Designing a nanobody against a FecR family protein

The target is a FecR family protein from Bordetella pertussis.

Target sequence: MADASTGVGERRQIVPGPGVRLVLASDSAVRLRIDATRRAIALLRGEMLVDVHSGAAQPALQVDTGYGMALAEQARFGVCRAGGSARIGVYAGSVQVASAPHAPWHRGEAGESLRLD

Starting nanobody, numbered sequentially along the chain: EVQLQASGGGLVQAGGSLRLSCAASGRTFSISTTAWFRQAPGKEREFVTAINLWTGTTSYTDSVKGRFTISRDNAKNTVYLEMNSLKPEDTAVYYCATSRLGLDDEDDYEGEVDYWGQGTQVTVSS

The predicted pose of the binder on its target:
């Protein structure tokens, strides 16, 4: 069950909590858990742009892409699900990604694109 | 989608130990948190402990702190609960549960559980 979604051709900006801003692109859906102890998003379908700024006591934002996990504390990045994979494009800051909990983490910097499949 | 198999329950004397296992299969790469809940006869099911599979962060309800330890083997998709210094009040059916976005340890948040395993009975005799 999605907490927020968009139809085809729709775009939607969401501020689910302090330091987190999302833009959902066309035909997208997310689940969200952002509170004092958790900052987690699951992208269920489609594409979103994420802008995250973590204060001193805030946990890193966890993004379940459907094909692995992205972690970010200070970043602006896009996540797109298509064709059995997820692509993460980093516009500012850095993002760490892993395809499975036991897999190595890889860091992406501004200007880089990362793939999870 | 995700199947959970809990095992390791049994009968044990007070002061004894048991190790429970929760093995996951299916689309396990989308699981963020695995938790144990328990339900004693005549009581509501309650949170016991949880572990975040990506970060390793753990949480425990107060009544089990220092006696129970949750751990993970991500390569085997299995989470363990080591229960030591068992008391008769630990008698319950123990359920493993998973969530994509995490589970809270303080509230009635069973609605955030995505998949439940079958229970395994733990009985602690005095």
């Amino acid at each position: 069950m999605a907490d927020a979604s968009t139809g085809v051709g729709e775009r939607r900006q969401i501020v689910p909590g302090p330091g987190v801003r999302l833009v959902l692109a066309s035909d997208s859906a997310v689940r969200l858990r952002i509170d004092a102890t958790r900052r987690a998003i699951a992208l269920l379908r489609g594409e979103m742009l994420v802008d995250v700024h973590s204060g001193a006591a805030q946990p890193a934002l966890q993004v379940d892409t459907g094909y692995g996990m992205a972690l970010a504390e200070q970043a602006r990045f896009g996540v797109c699900r298509a064709g059995g994979s997820a692509r993460i494009g980093v516009y500012a800051g850095s993002v760490q990604v892993a395809s499975a909990p036991h897999a190595p983490w890889h860091r992406g910097e501004a200007g880089e694109s990362l793939r999870l499949d | 989608e995700v199947q959970l198999q809990a095992s390791g329950g049994g009968l044990v004397q007070a002061g004894g130990s048991l190790r429970l296992s929760c093995a996951a299969s299916g689309r396990t790469f989308s699981i963020s948190t695995t938790a144990w809940f328990r339900q004693a006869p005549g009581k509501e099911r309650e949170f016991v402990t949880a572990i975040n599979l990506w970060t390793g962060t753990t949480s425990y309800t107060d009544s089990v702190k220092g006696r129970f330890t949750i751990s993970r083997d991500n390569a085997k998709n299995t989470v363990y609960l080591e229960m030591n210094s068992l008391k008769p009040e630990d008698t319950a059916v123990y359920y493993c549960a998973t969530s994509r976005l995490g589970l809270d340890d303080e509230d009635d948040y069973e609605g955030e559980v995505d998949y439940w395993g079958q229970g395994t009975q733990v009985t602690v005799s005095s």

All structures and binding outcomes here are computed predictions, not experimental measurements.

1. Binder Asn52, in CDR2, hydrogen-bonds to target Gln62. Does N52G cost any predicted binding? Yes, it does, and the starting design remains the incumbent. The variant cannot be placed reliably on the target. Glycine has no amide side chain to offer Gln62, and it may also loosen the loop.

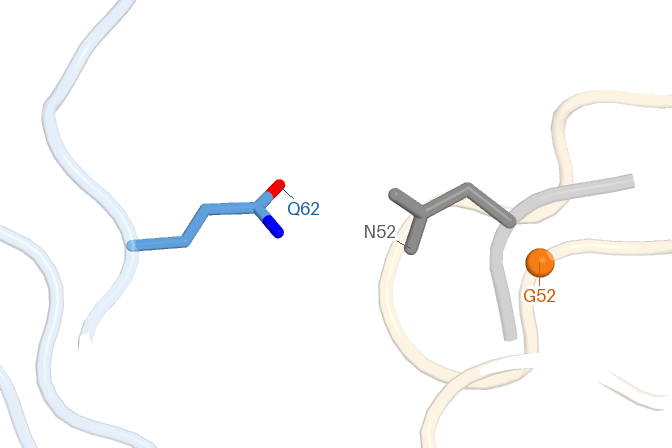
N52G beside target Gln62, with old side chains gray, new ones orange and target residues blue. In every panel, a dashed line is a polar contact in that particular model; only those that persist from model to model count as bonds in the text.

2. Binder Leu101, in CDR3, nestles against target strand residues Arg31, Leu32, Arg33, Ala40, Ile41 and Ala42. If L101E is the only difference from the incumbent, does predicted binding stay the same? No, it decreases. Glutamate forms salt bridges with both arginines but keeps close packing only with Arg31. The pose shifts, and binder Arg100 loses its packing against target Ala42 and Asp64. Charge pairing apparently cannot replace leucine's nonpolar fit.

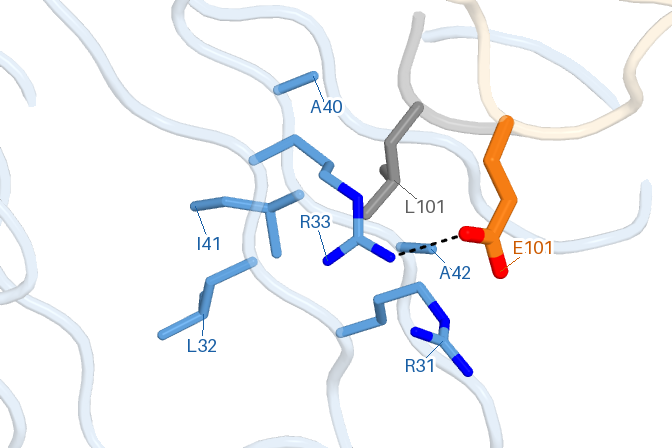
L101E among target Arg31 to Arg33 and Ala40 to Ala42.

3. Binder Arg100, in CDR3, rests against target Ala42 and Asp64, forms a salt bridge with the latter, and lies near the like-charged target Arg81. Is R100G good or bad for modelled binding? Bad. No dependable pose emerges, perhaps because glycine gives up the side-chain contacts and makes the loop more flexible.

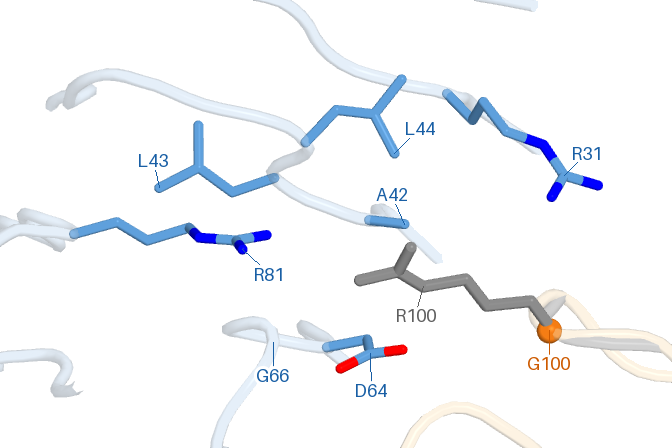
R100G near target Ala42, Asp64 and Arg81.

4. Binder Leu53, in CDR2, grazes target Pro101, while binder Leu101 covers the strand patch. Does predicted binding rise after L53F/L101A? No, it falls sharply, and the pose becomes uncertain. Alanine is probably too small to cover the patch, though its effect cannot be separated from that of the phenylalanine.

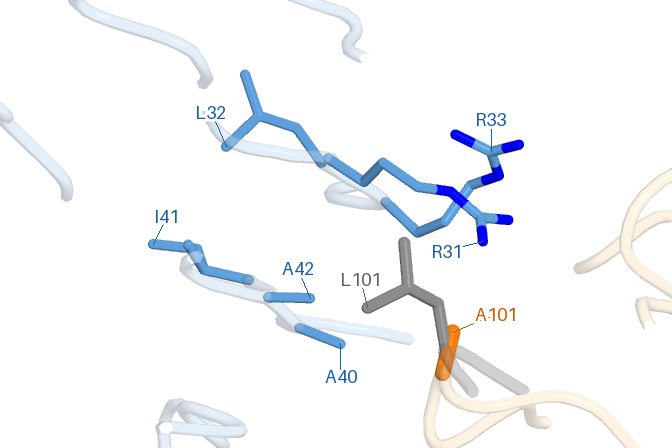
L101A overlaid on the earlier pose, with target Arg31 to Arg33 and Ala40 to Ala42.

5. Binder Asn52 bonds to target Gln62, and its neighbour Leu53 brushes target Pro101. Is N52R/L53P expected to compromise binding? Yes, severely. The model finds no convincing placement. Arginine may be too long for asparagine's hydrogen bond, and proline may distort CDR2; either or both could be responsible.

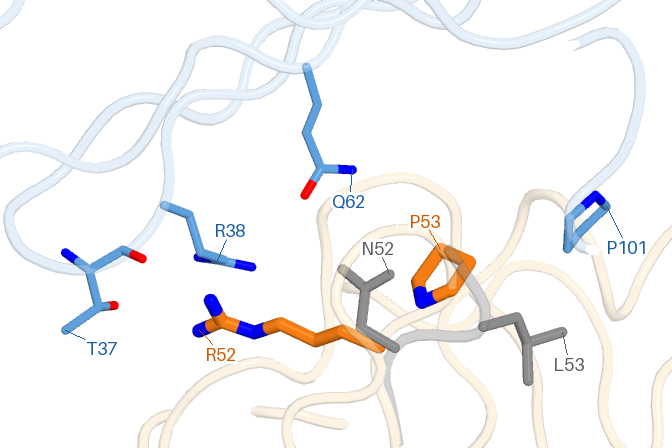
N52R/L53P overlaid on the earlier pose, with target Thr37, Arg38, Gln62 and Pro101.

6. What happens to predicted binding with R100P, which removes the binder arginine lying against target Ala42 and Asp64? It gets much weaker, and no reliable pose remains. Like glycine, proline gives up arginine's reach and charge. Its ring also restricts the backbone, which may explain the heavier loss.

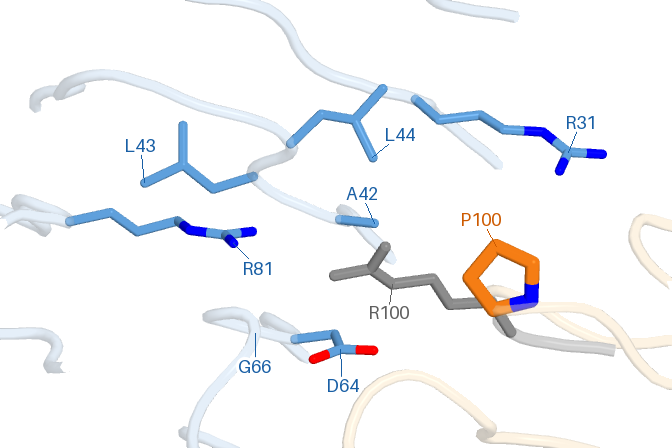
R100P near target Ala42, Asp64 and Arg81.

7. Binder Gly102, in CDR3, makes a backbone hydrogen bond to target Arg38. Does G102R cost any modelled binding? Yes, a great deal. Its contacts cannot be read with confidence, but a bulky positive side chain could both crowd the loop and repel Arg38.

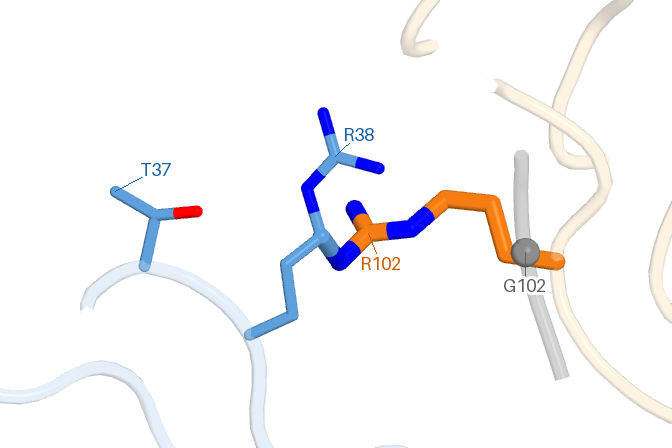
G102R beside target Thr37 and Arg38.

8. Binder Phe29, in CDR1, leans on Gly66 in a target loop. With F29L as the only difference, does predicted binding remain the same? No, it increases greatly, and this design becomes the incumbent. Leucine lies against target Ala100 instead. The smaller, branched side chain may fit these loops better, although one exchanged contact hardly explains so large a gain.

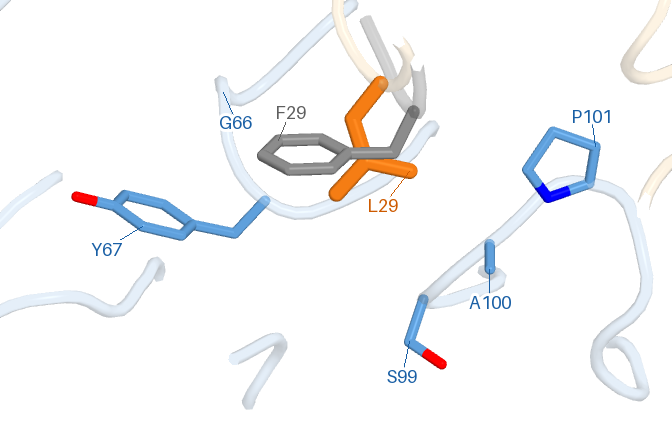
F29L near target Gly66, Tyr67 and Ala100.

9. Binder Arg27, in CDR1, sits near the positive target Arg81, and binder Glu112, in CDR3, forms salt bridges with target Arg33 and Arg38. Is R27D/E112D good or bad for predicted binding? Good, and both replacements are carried forward. Asp27 has no lasting contact with the target, while Asp112 keeps both bridges. Relief of repulsion or a better fit of the shorter acid could account for the gain, but neither replacement is tested alone.

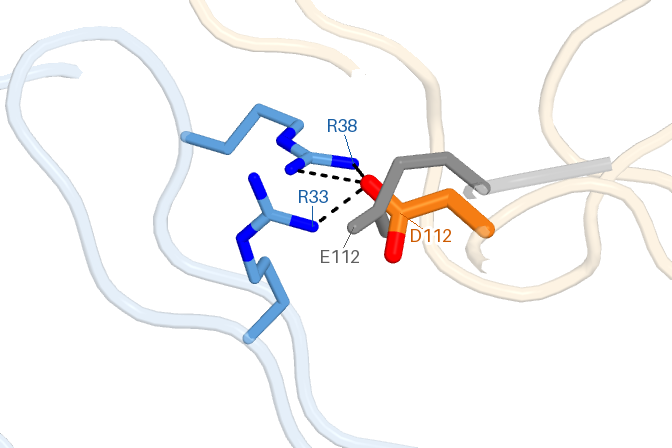
E112D with target Arg33 and Arg38.

10. Binder Trp54, in CDR2, spreads across target Gly68, Met69, Ala98, Ser99, Ala100, Pro101 and Trp105. Does computed binding rise after W54Y? No, it falls, so tryptophan stays. Tyrosine keeps all these partners except Ser99. Binder Leu53 gains packing against target Pro101, and binder Arg100 gains hydrogen bonds to the backbone of target Leu43 and Asp64. These additions seem not to make up for the smaller ring.

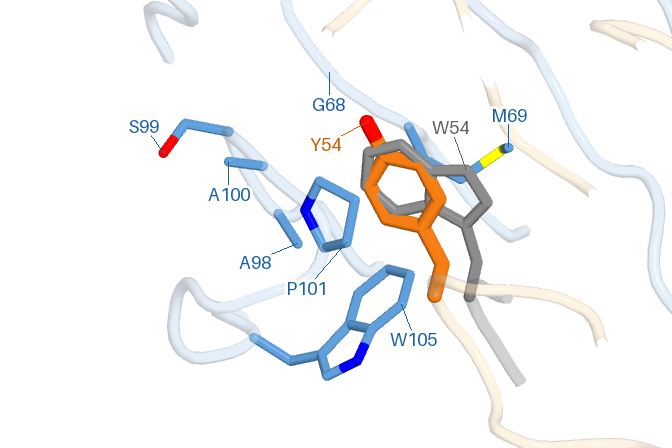
W54Y against target Gly68, Met69, Ala98 to Pro101 and Trp105.

11. Binder Gly102 still has its backbone bond to target Arg38. Does G102D compromise predicted binding? Yes, and the incumbent stands. Aspartate keeps the bond and adds packing against Arg38, while binder Leu53 and Thr55 settle against target Pro101 and Leu71, respectively. These contacts do not explain the loss. Since both charges do worse here, the loop may need glycine's small size or backbone freedom.

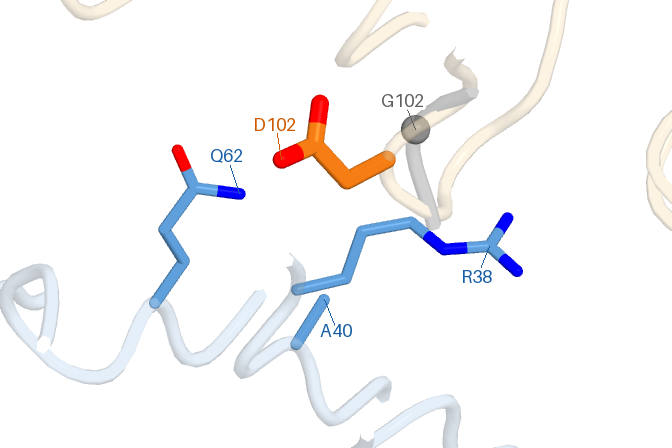
G102D near target Arg38, Ala40 and Gln62.

12. Binder Asp114, in CDR3, forms a salt bridge with target Arg31. What happens to modelled binding with D114E? It is roughly unchanged, and the incumbent keeps aspartate. Glutamate makes the same bridge, suggesting that this pairing tolerates an extra methylene group.

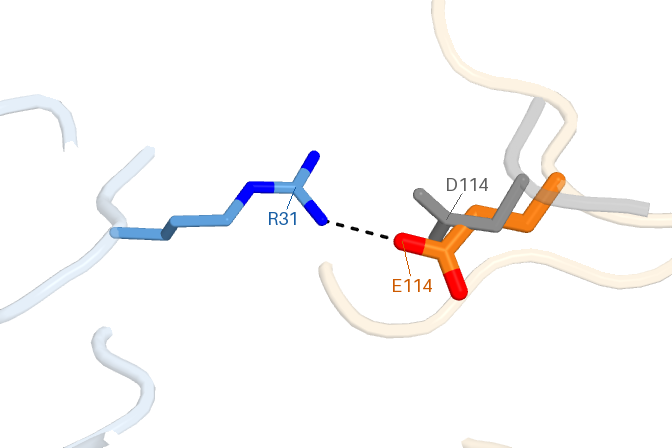
D114E beside target Arg31.

13. Binder Asp108, in CDR3, only skims target Arg33 and Arg38. Does D108W cost any predicted binding? No, binding improves, making this design the incumbent. Tryptophan itself merely brushes Arg38. Elsewhere, binder Leu53, Arg100 and Leu103 gain packing against target Pro101, Leu44 and Arg38, respectively. Arg100 loses its packing against target Ala42 and its salt bridge with target Asp64, and binder Gly102 loses its bond to Arg38. The benefit therefore looks indirect, perhaps arising from a rearranged CDR3.

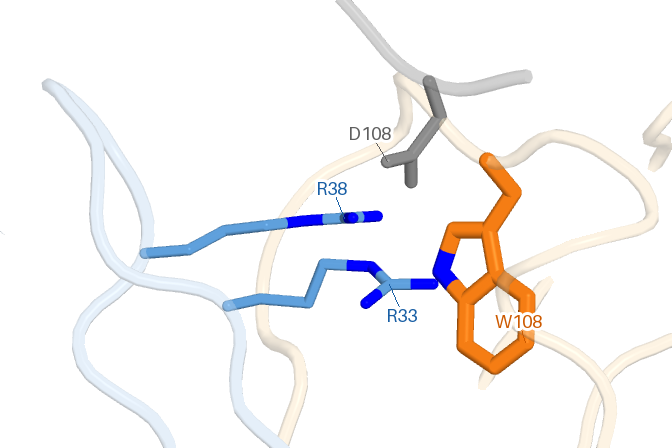
D108W near target Arg33 and Arg38.

14. Binder Leu101 still covers target Arg31 to Arg33 and Ala40 to Ala42. If L101D is the sole change, does predicted binding hold? No, it drops steeply, leaving no trustworthy pose. As with glutamate, a charge probably suits this patch poorly, and the shorter aspartate may be less able to reach the arginines in compensation.

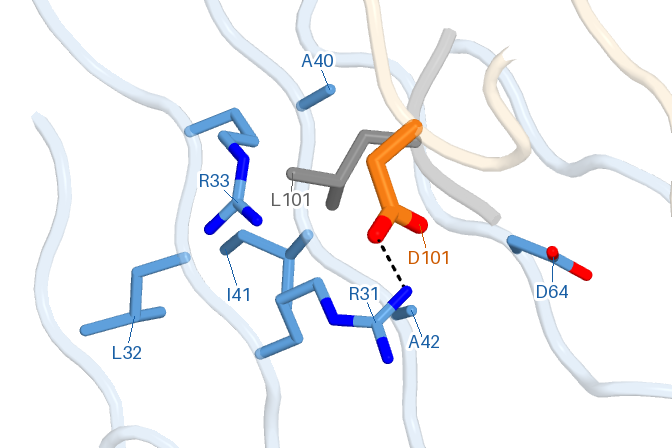
L101D among target Arg31 to Arg33, Ala40 to Ala42 and Asp64.

15. Binder Leu29 now lightly touches target Asp64, Gly66, Ser99 and Ala100, while binder Asp104, in CDR3, hydrogen-bonds to target Gln62. Is L29F/D104S good or bad for expected binding? Very bad. Phe29 finds no stable contact, and Ser104 keeps the hydrogen bond. Binder Arg100 regains target Ala42 and binder Gly102 gains a backbone bond to Gln62, but binder Leu103 and Asp114 lose packing against target Arg38 and Arg31, respectively. Design 8 makes phenylalanine a likely cause, though losing the acid may also matter.

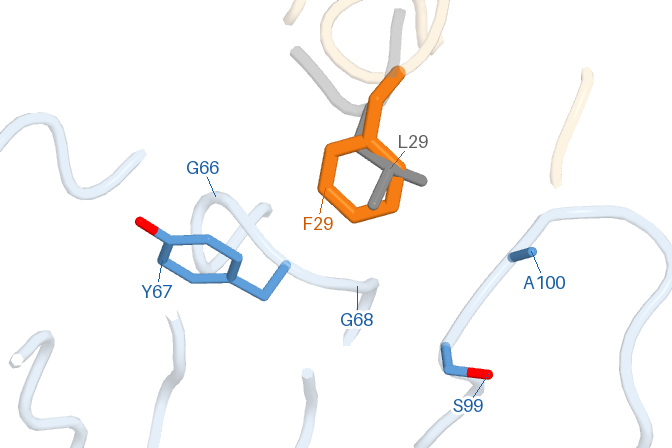
L29F near target Gly66 to Gly68, Ser99 and Ala100.

16. Binder Trp54 spans the target surface around Met69 and Pro101. Binder Asp105, in CDR3, hydrogen-bonds to target Thr37 and lies against target Arg38 in a salt bridge. Does predicted binding rise after W54L/D105E? No, it falls a long way, and the pose is unresolved. Losing the broad ring is a plausible cause given design 10, but the longer acid could contribute.

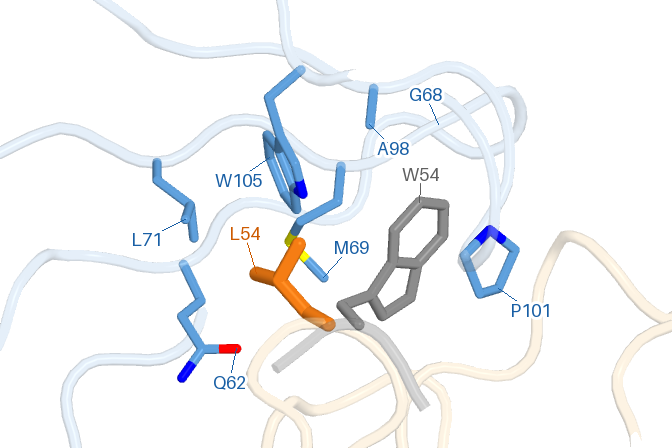
W54L overlaid on the earlier pose, with target Met69, Ala98, Pro101 and Trp105.

The best design overall is design 13, which carries R27D/F29L/D108W/E112D. It is predicted to bind far better than the start, with a confidently modelled interface.

Final sequence: EVQLQASGGGLVQAGGSLRLSCAASGDTLSISTTAWFRQAPGKEREFVTAINLWTGTTSYTDSVKGRFTISRDNAKNTVYLEMNSLKPEDTAVYYCATSRLGLDDEDWYEGDVDYWGQGTQVTVSS

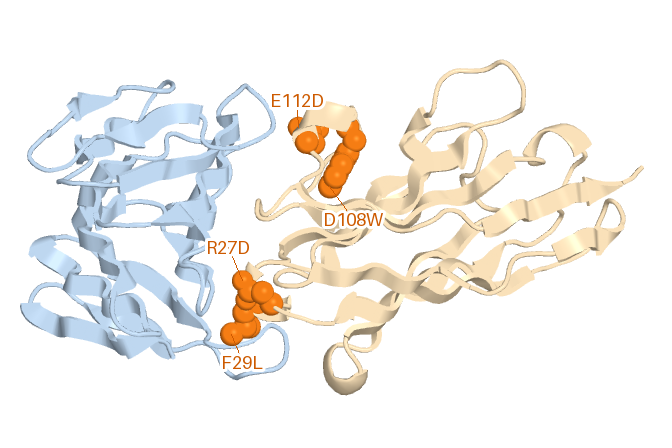
The final complex, with the target pale blue, the binder pale orange and side chains changed from the start as orange spheres.

The predictions favor two hydrophobic anchors on the binder: Trp54 on the surface around target Met69 and Pro101, and Leu101 across the target's strands. They also favor leucine over phenylalanine at binder position 29 and, apparently indirectly, tryptophan over aspartate at 108.

Around these anchors, the favored design pairs binder Asp105, Asp112 and Asp114 with the target's cluster of Arg31, Arg33 and Arg38, and either acid serves at 114. Binder Asn52 and Asp104 hydrogen-bond to target Gln62. Binder Arg100 and Gly102 fare better than the alternatives tried, although some of their original contacts prove dispensable. Removing the positive charge at binder position 27 may help too.

The binder changes that the predictions disfavor are acids at 101, a smaller ring at 54, glycine at 52, glycine or proline at 100, and either charge at 102.